The target is interleukin-1 receptor-associated kinase-a from Plakobranchidae, possibly a single domain of it.

Target sequence: MYSLNKGKTMSSSQWGSLSSGSKTKAKDSIANKSLCEIDYSVTLALIRNMDCDNGWIELASKCQYIAQQIFRLKEMRYKPNGSPTDTLLWELGCEGYKVKDLYEKLKEIRRLREVEILEEYGNVSDF

Starting binder sequence: QKKVNKNKLIYLKNAFKHFIKEKGLEFTLESFKEFMKVSYNGQQLVKENGISIEEAFELVKEV

A model of the two together, with the target as the first chain:
């Protein structure tokens, strides 16, 4: 059933207005939200968890960051108020990542606590 | 400002809204100045774009 969005028969664009107002009623469109647009309390939960155990390193690698960019993110730990995870999420959002994209990457690296955070923010069926 | 990335402003605005909610503050320039003392991303934004904190606040309001 989920292939409808990837199938050629019903791209969401043909009924884009069909989802009008869904943003105002529920978080069921959360998966399609830009990372820049999510509630920052959710972002902070991810930051706290992944800064603590360096989970951002594997996430950045999964997002095709090369060694030089991972090294640059590591340097954020030594900046006043710096956070590798916060900087990573900031950059991914600026590159157009959606919550769904982050969710898929977190699942690939087996970050189940962070997957659960996103599922609680949105709905499991949104992903 | 025409050179400031809109997605960066949206991210920063959401971080600022969280900051004031946690501290019981209002959405004002004074609150934003306090936020900018502890926001690495905010500090980098103003530095990279050569704008003042006051200019950044006006841009944040508009997104």
């Amino acid at each position: 059933m989920y292939s409808l969005n990837k199938g050629k028969t019903m791209s969401s664009s043909q009924w884009g207005s069909l989802s009008s107002g869904s943003k105002t009623k529920a978080k069921d469109s959360i998966a399609n939200k830009s990372l820049c647009e999510i509630d920052y309390s959710v972002t902070l939960a991810l930051i706290r968890n992944m800064d603590c155990d360096n989970g951002w390193i594997e996430l950045a690698s999964k997002c095709q960051y090369i060694a030089q960019q991972i090294f640059r993110l590591k340097e954020m730990r030594y900046k006043p108020n710096g956070s590798p995870t916060d900087t990573l999420l900031w950059e991914l959002g600026c590159e157009g990542y959606k919550v769904k994209d982050l969710y898929e990457k977190l699942k690939e690296i087996r970050r189940l606590r962070e997957v659960e955070i996103l599922e609680e923010y949105g709905n499991v069926s949104d992903f | 400002q025409k050179k400031v990335n809109k997605n960066k402003l949206i991210y920063l605005k959401n971080a600022f809204k969280h900051f004031i909610k946690e501290k019981g503050l209002e959405f004002t320039l004074e609150s934003f100045k306090e936020f900018m003392k502890v926001s690495y991303n905010g500090q980098q934004l103003v530095k990279e774009n050569g704008i003042s904190i006051e200019e950044a606040f006006e841009l944040v309001k508009e997104v």

All structures and binding outcomes here are predictions drawn from a modeled interface, not measurements.

Problem: What does Y40V, in the binder's third helix, do to the starting design?

Solution: Predicted affinity increases, and this mutant becomes the current lead. Tyrosine lies against target M76, K79 and G82, while valine keeps only K79. Elsewhere, binder N5 reaches target C94, N7 trades its C94 contact for a hydrogen bond to the G93 backbone, and K8 gains a backbone hydrogen bond to W90. Removing the tyrosine may let the binder settle differently.

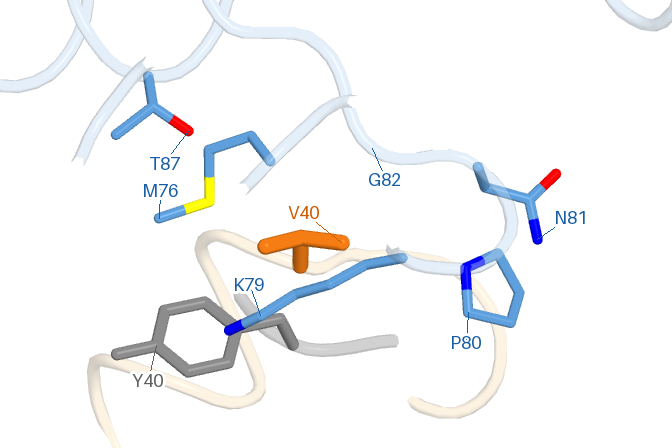
Y40V beside target M76, K79 and G82, with the old side chain gray, the new one orange and target residues blue. Only one of the repeated predictions is pictured each time, with dashes for its possible hydrogen bonds; the text follows the consensus of the predictions, so the two can differ.

Problem: How does the current lead respond to Y11R in the first helix?

Solution: Predicted affinity decreases sharply, and the mutant cannot be placed reliably. Y11 nestles among target C36, Y40, T43, L89 and W90 and hydrogen-bonds to the side chain and backbone of D86. Arginine could in principle pair with D86, but probably cannot substitute for a ring in these largely nonpolar surroundings.

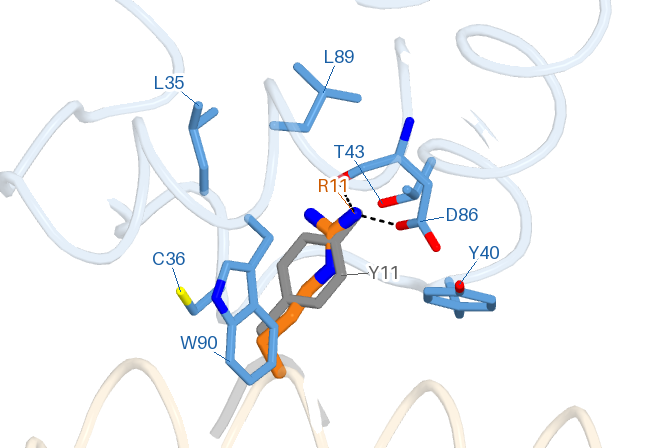
Y11R among target C36, Y40, T43, D86, L89 and W90.

Problem: What happens when N7H, K8W and second-helix V38Q are combined?

Solution: The mutant comes out far behind in the prediction. H7 adds contact with target C94 but lacks asparagine's bond to G93. W8 stays against target W90 and C94 without the backbone bond, and Q38 only grazes N81. Binder N5 and I10 also lose contacts. Crowding is plausible, though no single replacement can be blamed.

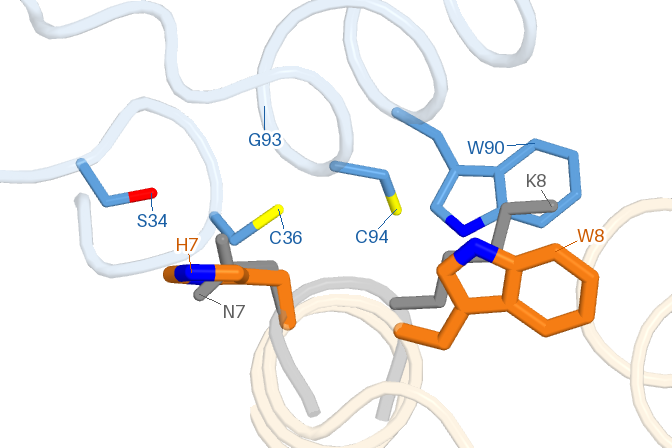
N7H and K8W near target C36, W90, G93 and C94.

Problem: What is the effect of N5R, in the loop before the first helix?

Solution: It is predicted to be neutral, so the current lead stays. Asparagine rests against target C94, whereas arginine hydrogen-bonds to its backbone. Such a bond may do little more than replace one with water.

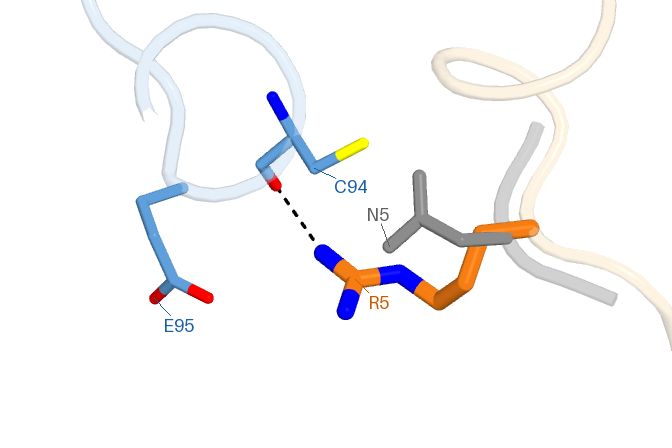
N5R near target C94 and E95.

Problem: How does N5R fare together with K8M and third-helix N41L?

Solution: This mutant comes out ahead in the prediction and becomes the current lead. R5 only brushes target C94 and E95, and M8 keeps lysine's packing against W90 and C94 without the backbone bond. L41 gives up asparagine's hydrogen bonds to target D86 and T87, instead lying against both and W90. Since N5R alone changes little, nonpolar packing around W90 is a likely explanation, though positions 8 and 41 are not separated.

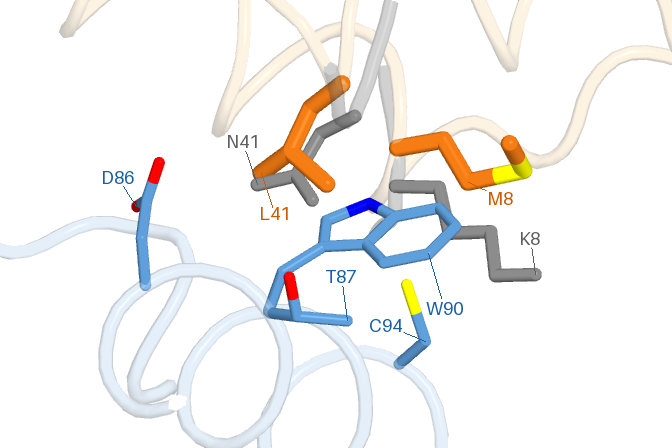
N41L and K8M beside target D86, T87, W90 and C94.

Problem: What follows from N7M on its own?

Solution: It is predicted to be strongly deleterious. Methionine retains asparagine's contacts with target C36 and C94 and adds W90. However, binder M8 loses target C94, and Y11 loses C36 and T43. Adjacent methionines may compete for space and unsettle the tyrosine.

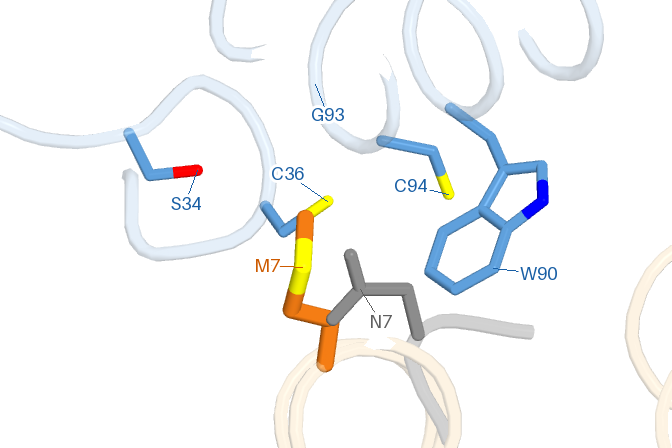
N7M near target C36, W90 and C94.

Problem: What if N7M is accompanied by M8A and V40F?

Solution: Predicted affinity increases, and all three replacements enter the current lead. M7 now lies against target C36, E37 and C94, while A8 touches only W90. F40 covers the same target residues that valine reaches in the preceding lead: M76, K79, N81 and G82. Binder N14 gains a hydrogen bond to the target I38 backbone. A small residue at 8 may make room for M7, although V40F could also contribute.

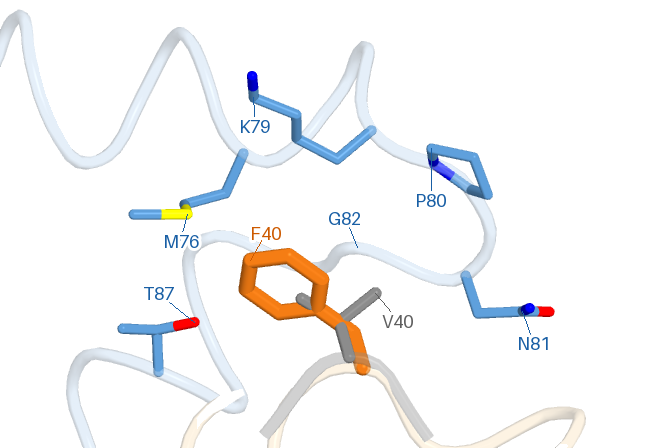
V40F against target M76, K79, N81 and G82.

Problem: Where do M7N, A8Q and I10V, all in the first helix, leave the design?

Solution: The mutant falls behind in the prediction. N7 lacks methionine's contact with target E37, while Q8 adds C94 and V10 adds C36. Binder R5 loses a salt bridge with target E95, and Y11 no longer presses against D86. The added contacts apparently fail to compensate, but the responsible replacement is unclear.

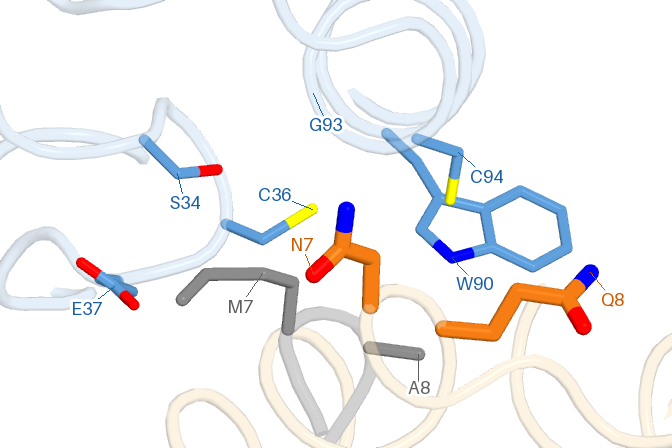
M7N and A8Q near target C36, E37, W90 and C94.

Problem: What does L45D in the third helix change?

Solution: Predicted affinity holds about steady, and the current lead stays. Leucine only skims target W90, and aspartate makes no lasting contact, suggesting a peripheral position. Binder R5 also loses its interactions with target C94 and E95, so these seem dispensable.

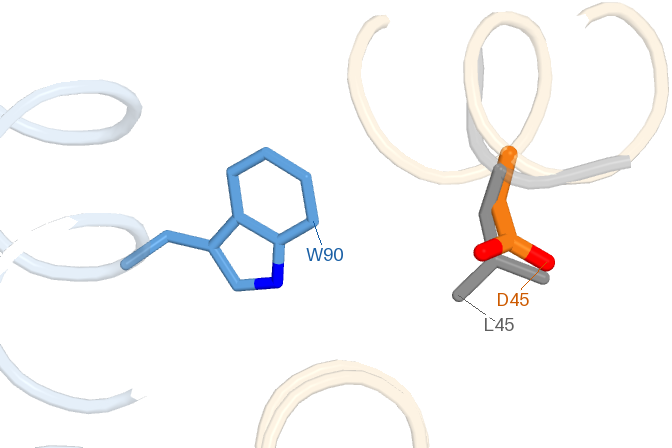
L45D near target W90.

Problem: How does the combination of V38A, F40Y and L41A perform?

Solution: Predicted affinity drops steeply. A38 sits more fully against target N81, but tyrosine at binder position 40 loses N81 and G82, and A41 keeps only W90. Binder Y11 also loses target L89, and N14 its bond to I38. Thinner third-helix packing may loosen the wider interface, though the replacements are not tested separately here.

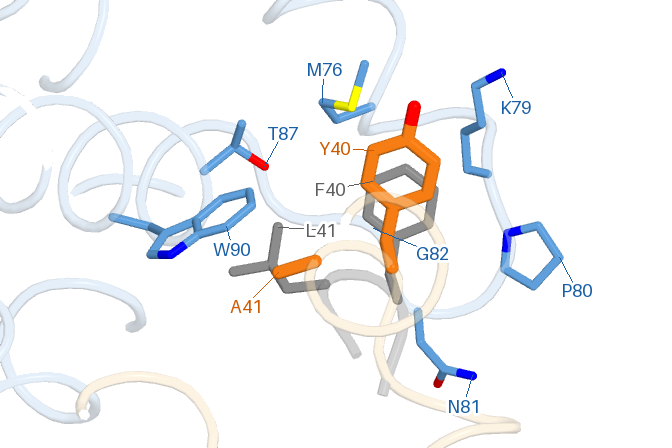
F40Y and L41A near target M76, K79, N81, G82, T87 and W90.

Problem: What is the result of A8E, Y11D and V38M together?

Solution: They are predicted to be highly deleterious, leaving no dependable binding arrangement. A8 normally touches target W90, and V38 hardly meets N81. Y11D removes the central ring and would put a negative charge near target D86, making it the main suspect, though it is not isolated.

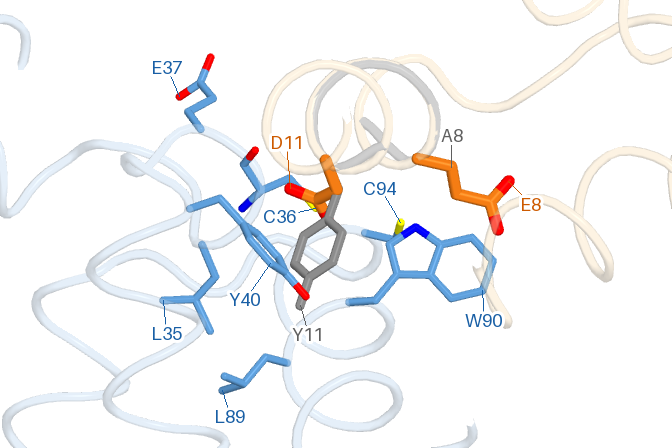
Y11D and A8E, laid onto the earlier design's pose, near target C36, Y40, L89 and W90.

Problem: How does L41Y alone compare with the current lead?

Solution: It finishes far behind in the prediction. Tyrosine touches and hydrogen-bonds to target W90 but gives up leucine's contacts with D86 and T87. Binder A8 loses target W90, and Y11 loses packing against D86 and L89. The ring seems too bulky here, disturbing its neighbors.

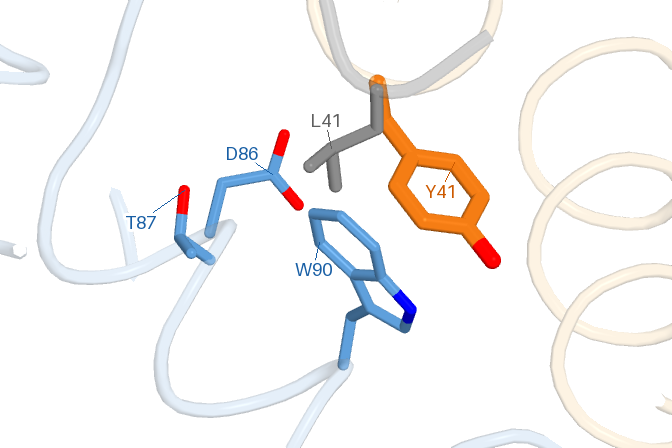
L41Y beside target D86, T87 and W90.

Problem: What comes of N14Q in the first helix?

Solution: Predicted affinity is essentially unchanged, so the replacement is not kept. Asparagine hydrogen-bonds to the backbone of target C36 and I38, whereas the longer glutamine leans against E37 and I38. Binder I10 gains target C36 as M7 loses E37. The new packing may offset the lost bonds.

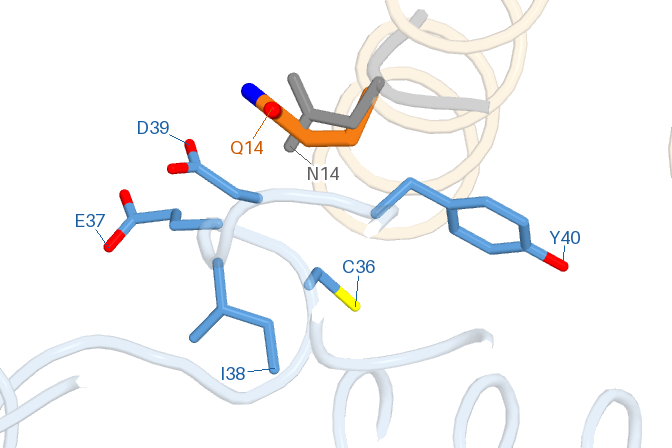
N14Q near target C36, E37 and I38.

Problem: What do R5N, F40V and fourth-helix F57Y do together?

Solution: The mutant draws level in the prediction, and the current lead stays. N5 just brushes target C94, without arginine's hydrogen bond or its salt bridge to E95. V40 reaches the same target residues as phenylalanine, and neither residue at 57 makes sustained target contact. Unless effects cancel, binder position 40 does not need a ring.

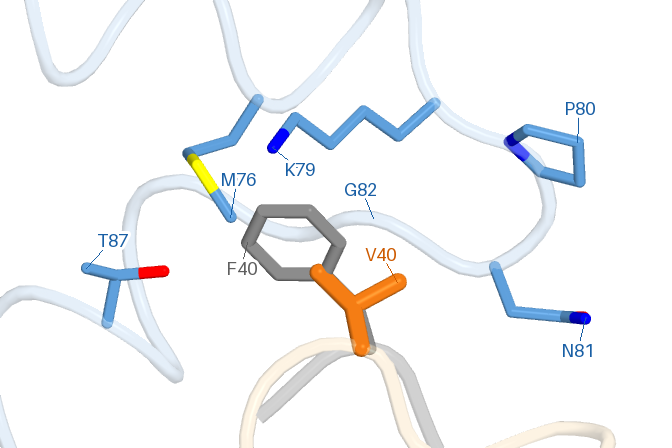
F40V against target M76, K79, N81 and G82.

Problem: How do the third-helix replacements L41N, Q44K and L45M turn out?

Solution: Predicted affinity decreases. N41 hydrogen-bonds to target D86 and still touches W90, but lacks leucine's packing against D86 and T87. Binder Q44 and L45 only graze target W90; K44 instead brings a positive charge near target R72, and M45 has no stable contact. Reduced packing and charge repulsion could both contribute.

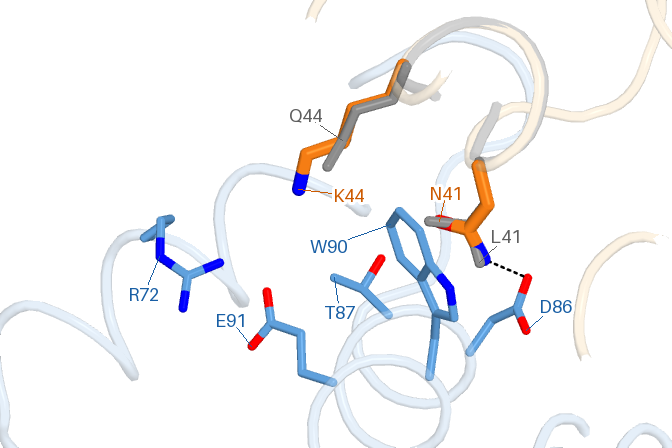
L41N and Q44K near target R72, D86, T87 and W90.

Problem: What happens with Y11V, N14V and Q44K?

Solution: The set is predicted to be severely deleterious, and no trustworthy complex emerges. Valine can reproduce neither Y11's reach and bonds to target D86 nor N14's bonds to the C36 and I38 backbone. K44 might again approach target R72. Losing Y11 is the likeliest cause, given Y11R, but the others may add to it.

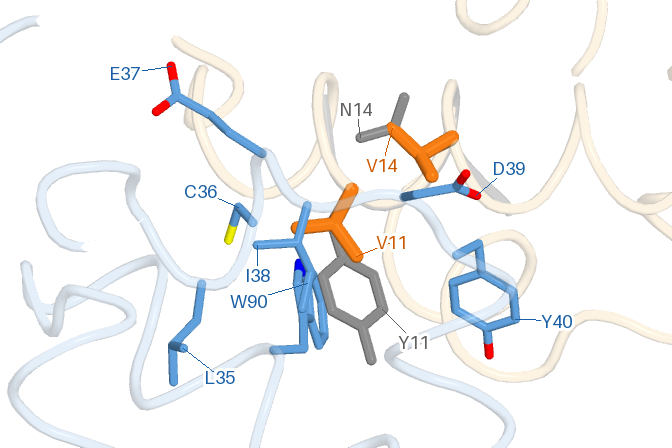
Y11V and N14V, laid onto the earlier design's pose, near target C36, I38, Y40 and W90.

Problem: What does V38T do by itself?

Solution: It is predicted to be neutral and is not carried forward. Valine and threonine are similar in shape and both only graze target N81, so the added hydroxyl probably has little to act on.

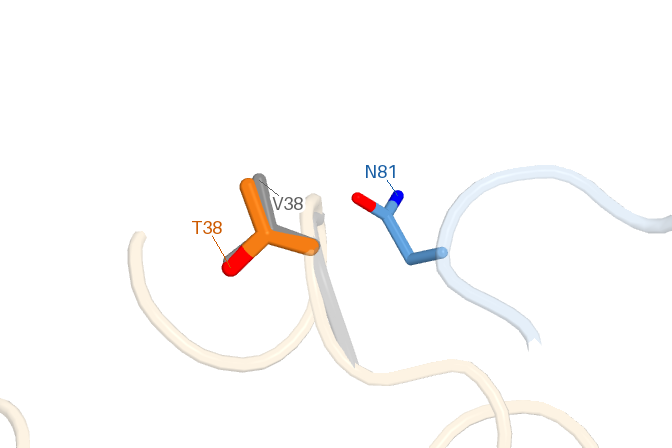
V38T near target N81.

Problem: How does the current lead take F40T together with A15F and H18L in the first helix?

Solution: Predicted affinity falls greatly, and the mutant's position on the target is uncertain. In the current lead, A15 and H18 lie against target Y40, with H18 also meeting S41. Phenylalanine may not fit alanine's space, leucine lacks histidine's polar ring, and threonine offers less nonpolar surface to target M76 and K79. Without a reliable structure, these remain guesses.

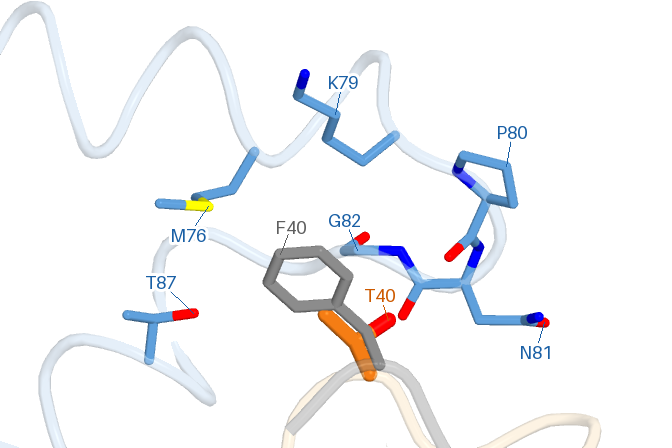
F40T, laid onto the earlier design's pose, near target M76, K79, N81 and G82.

The best design is the mutant that introduced N7M, M8A and V40F. It differs from the start by N5R, N7M, K8A, Y40F and N41L, comes out far ahead of it in the prediction, and has a confidently modeled interface.

Final binder sequence: QKKVRKMALIYLKNAFKHFIKEKGLEFTLESFKEFMKVSFLGQQLVKENGISIEEAFELVKEV

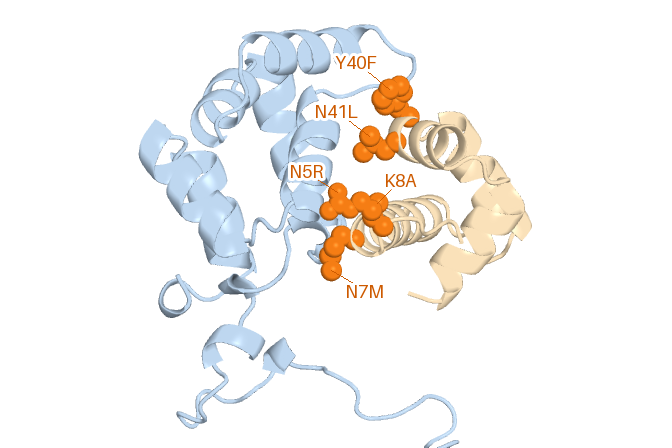
The whole final complex, with the target pale blue, the binder pale orange and side chains that differ from the start as orange spheres.

Above all, the predictions favor tyrosine at binder position 11, seated among target C36, Y40, T43, L89 and W90 and hydrogen-bonded to D86. Every mutant lacking it loses a reliable placement. Nearby, they favor a medium-sized nonpolar residue, leucine, at 41 against target D86, T87 and W90. Position 40 suits phenylalanine or valine against the target's M76 to G82 stretch. Methionine at 7 is favored in a design with alanine at 8, but not in one with methionine there.

Binder position 14 accepts asparagine or glutamine near target I38. A15 and H18, facing target Y40, are safest kept, although neither is tested alone. Positions 5, 38 and 45 tolerate some substitutions with little predicted effect.

The predictions argue against tyrosine at binder position 41 and, less certainly, tyrosine at 40, bulky residues at both 7 and 8, and positive charge at 44 near target R72. Overall, they favor snug packing around target W90 that leaves binder Y11 undisturbed.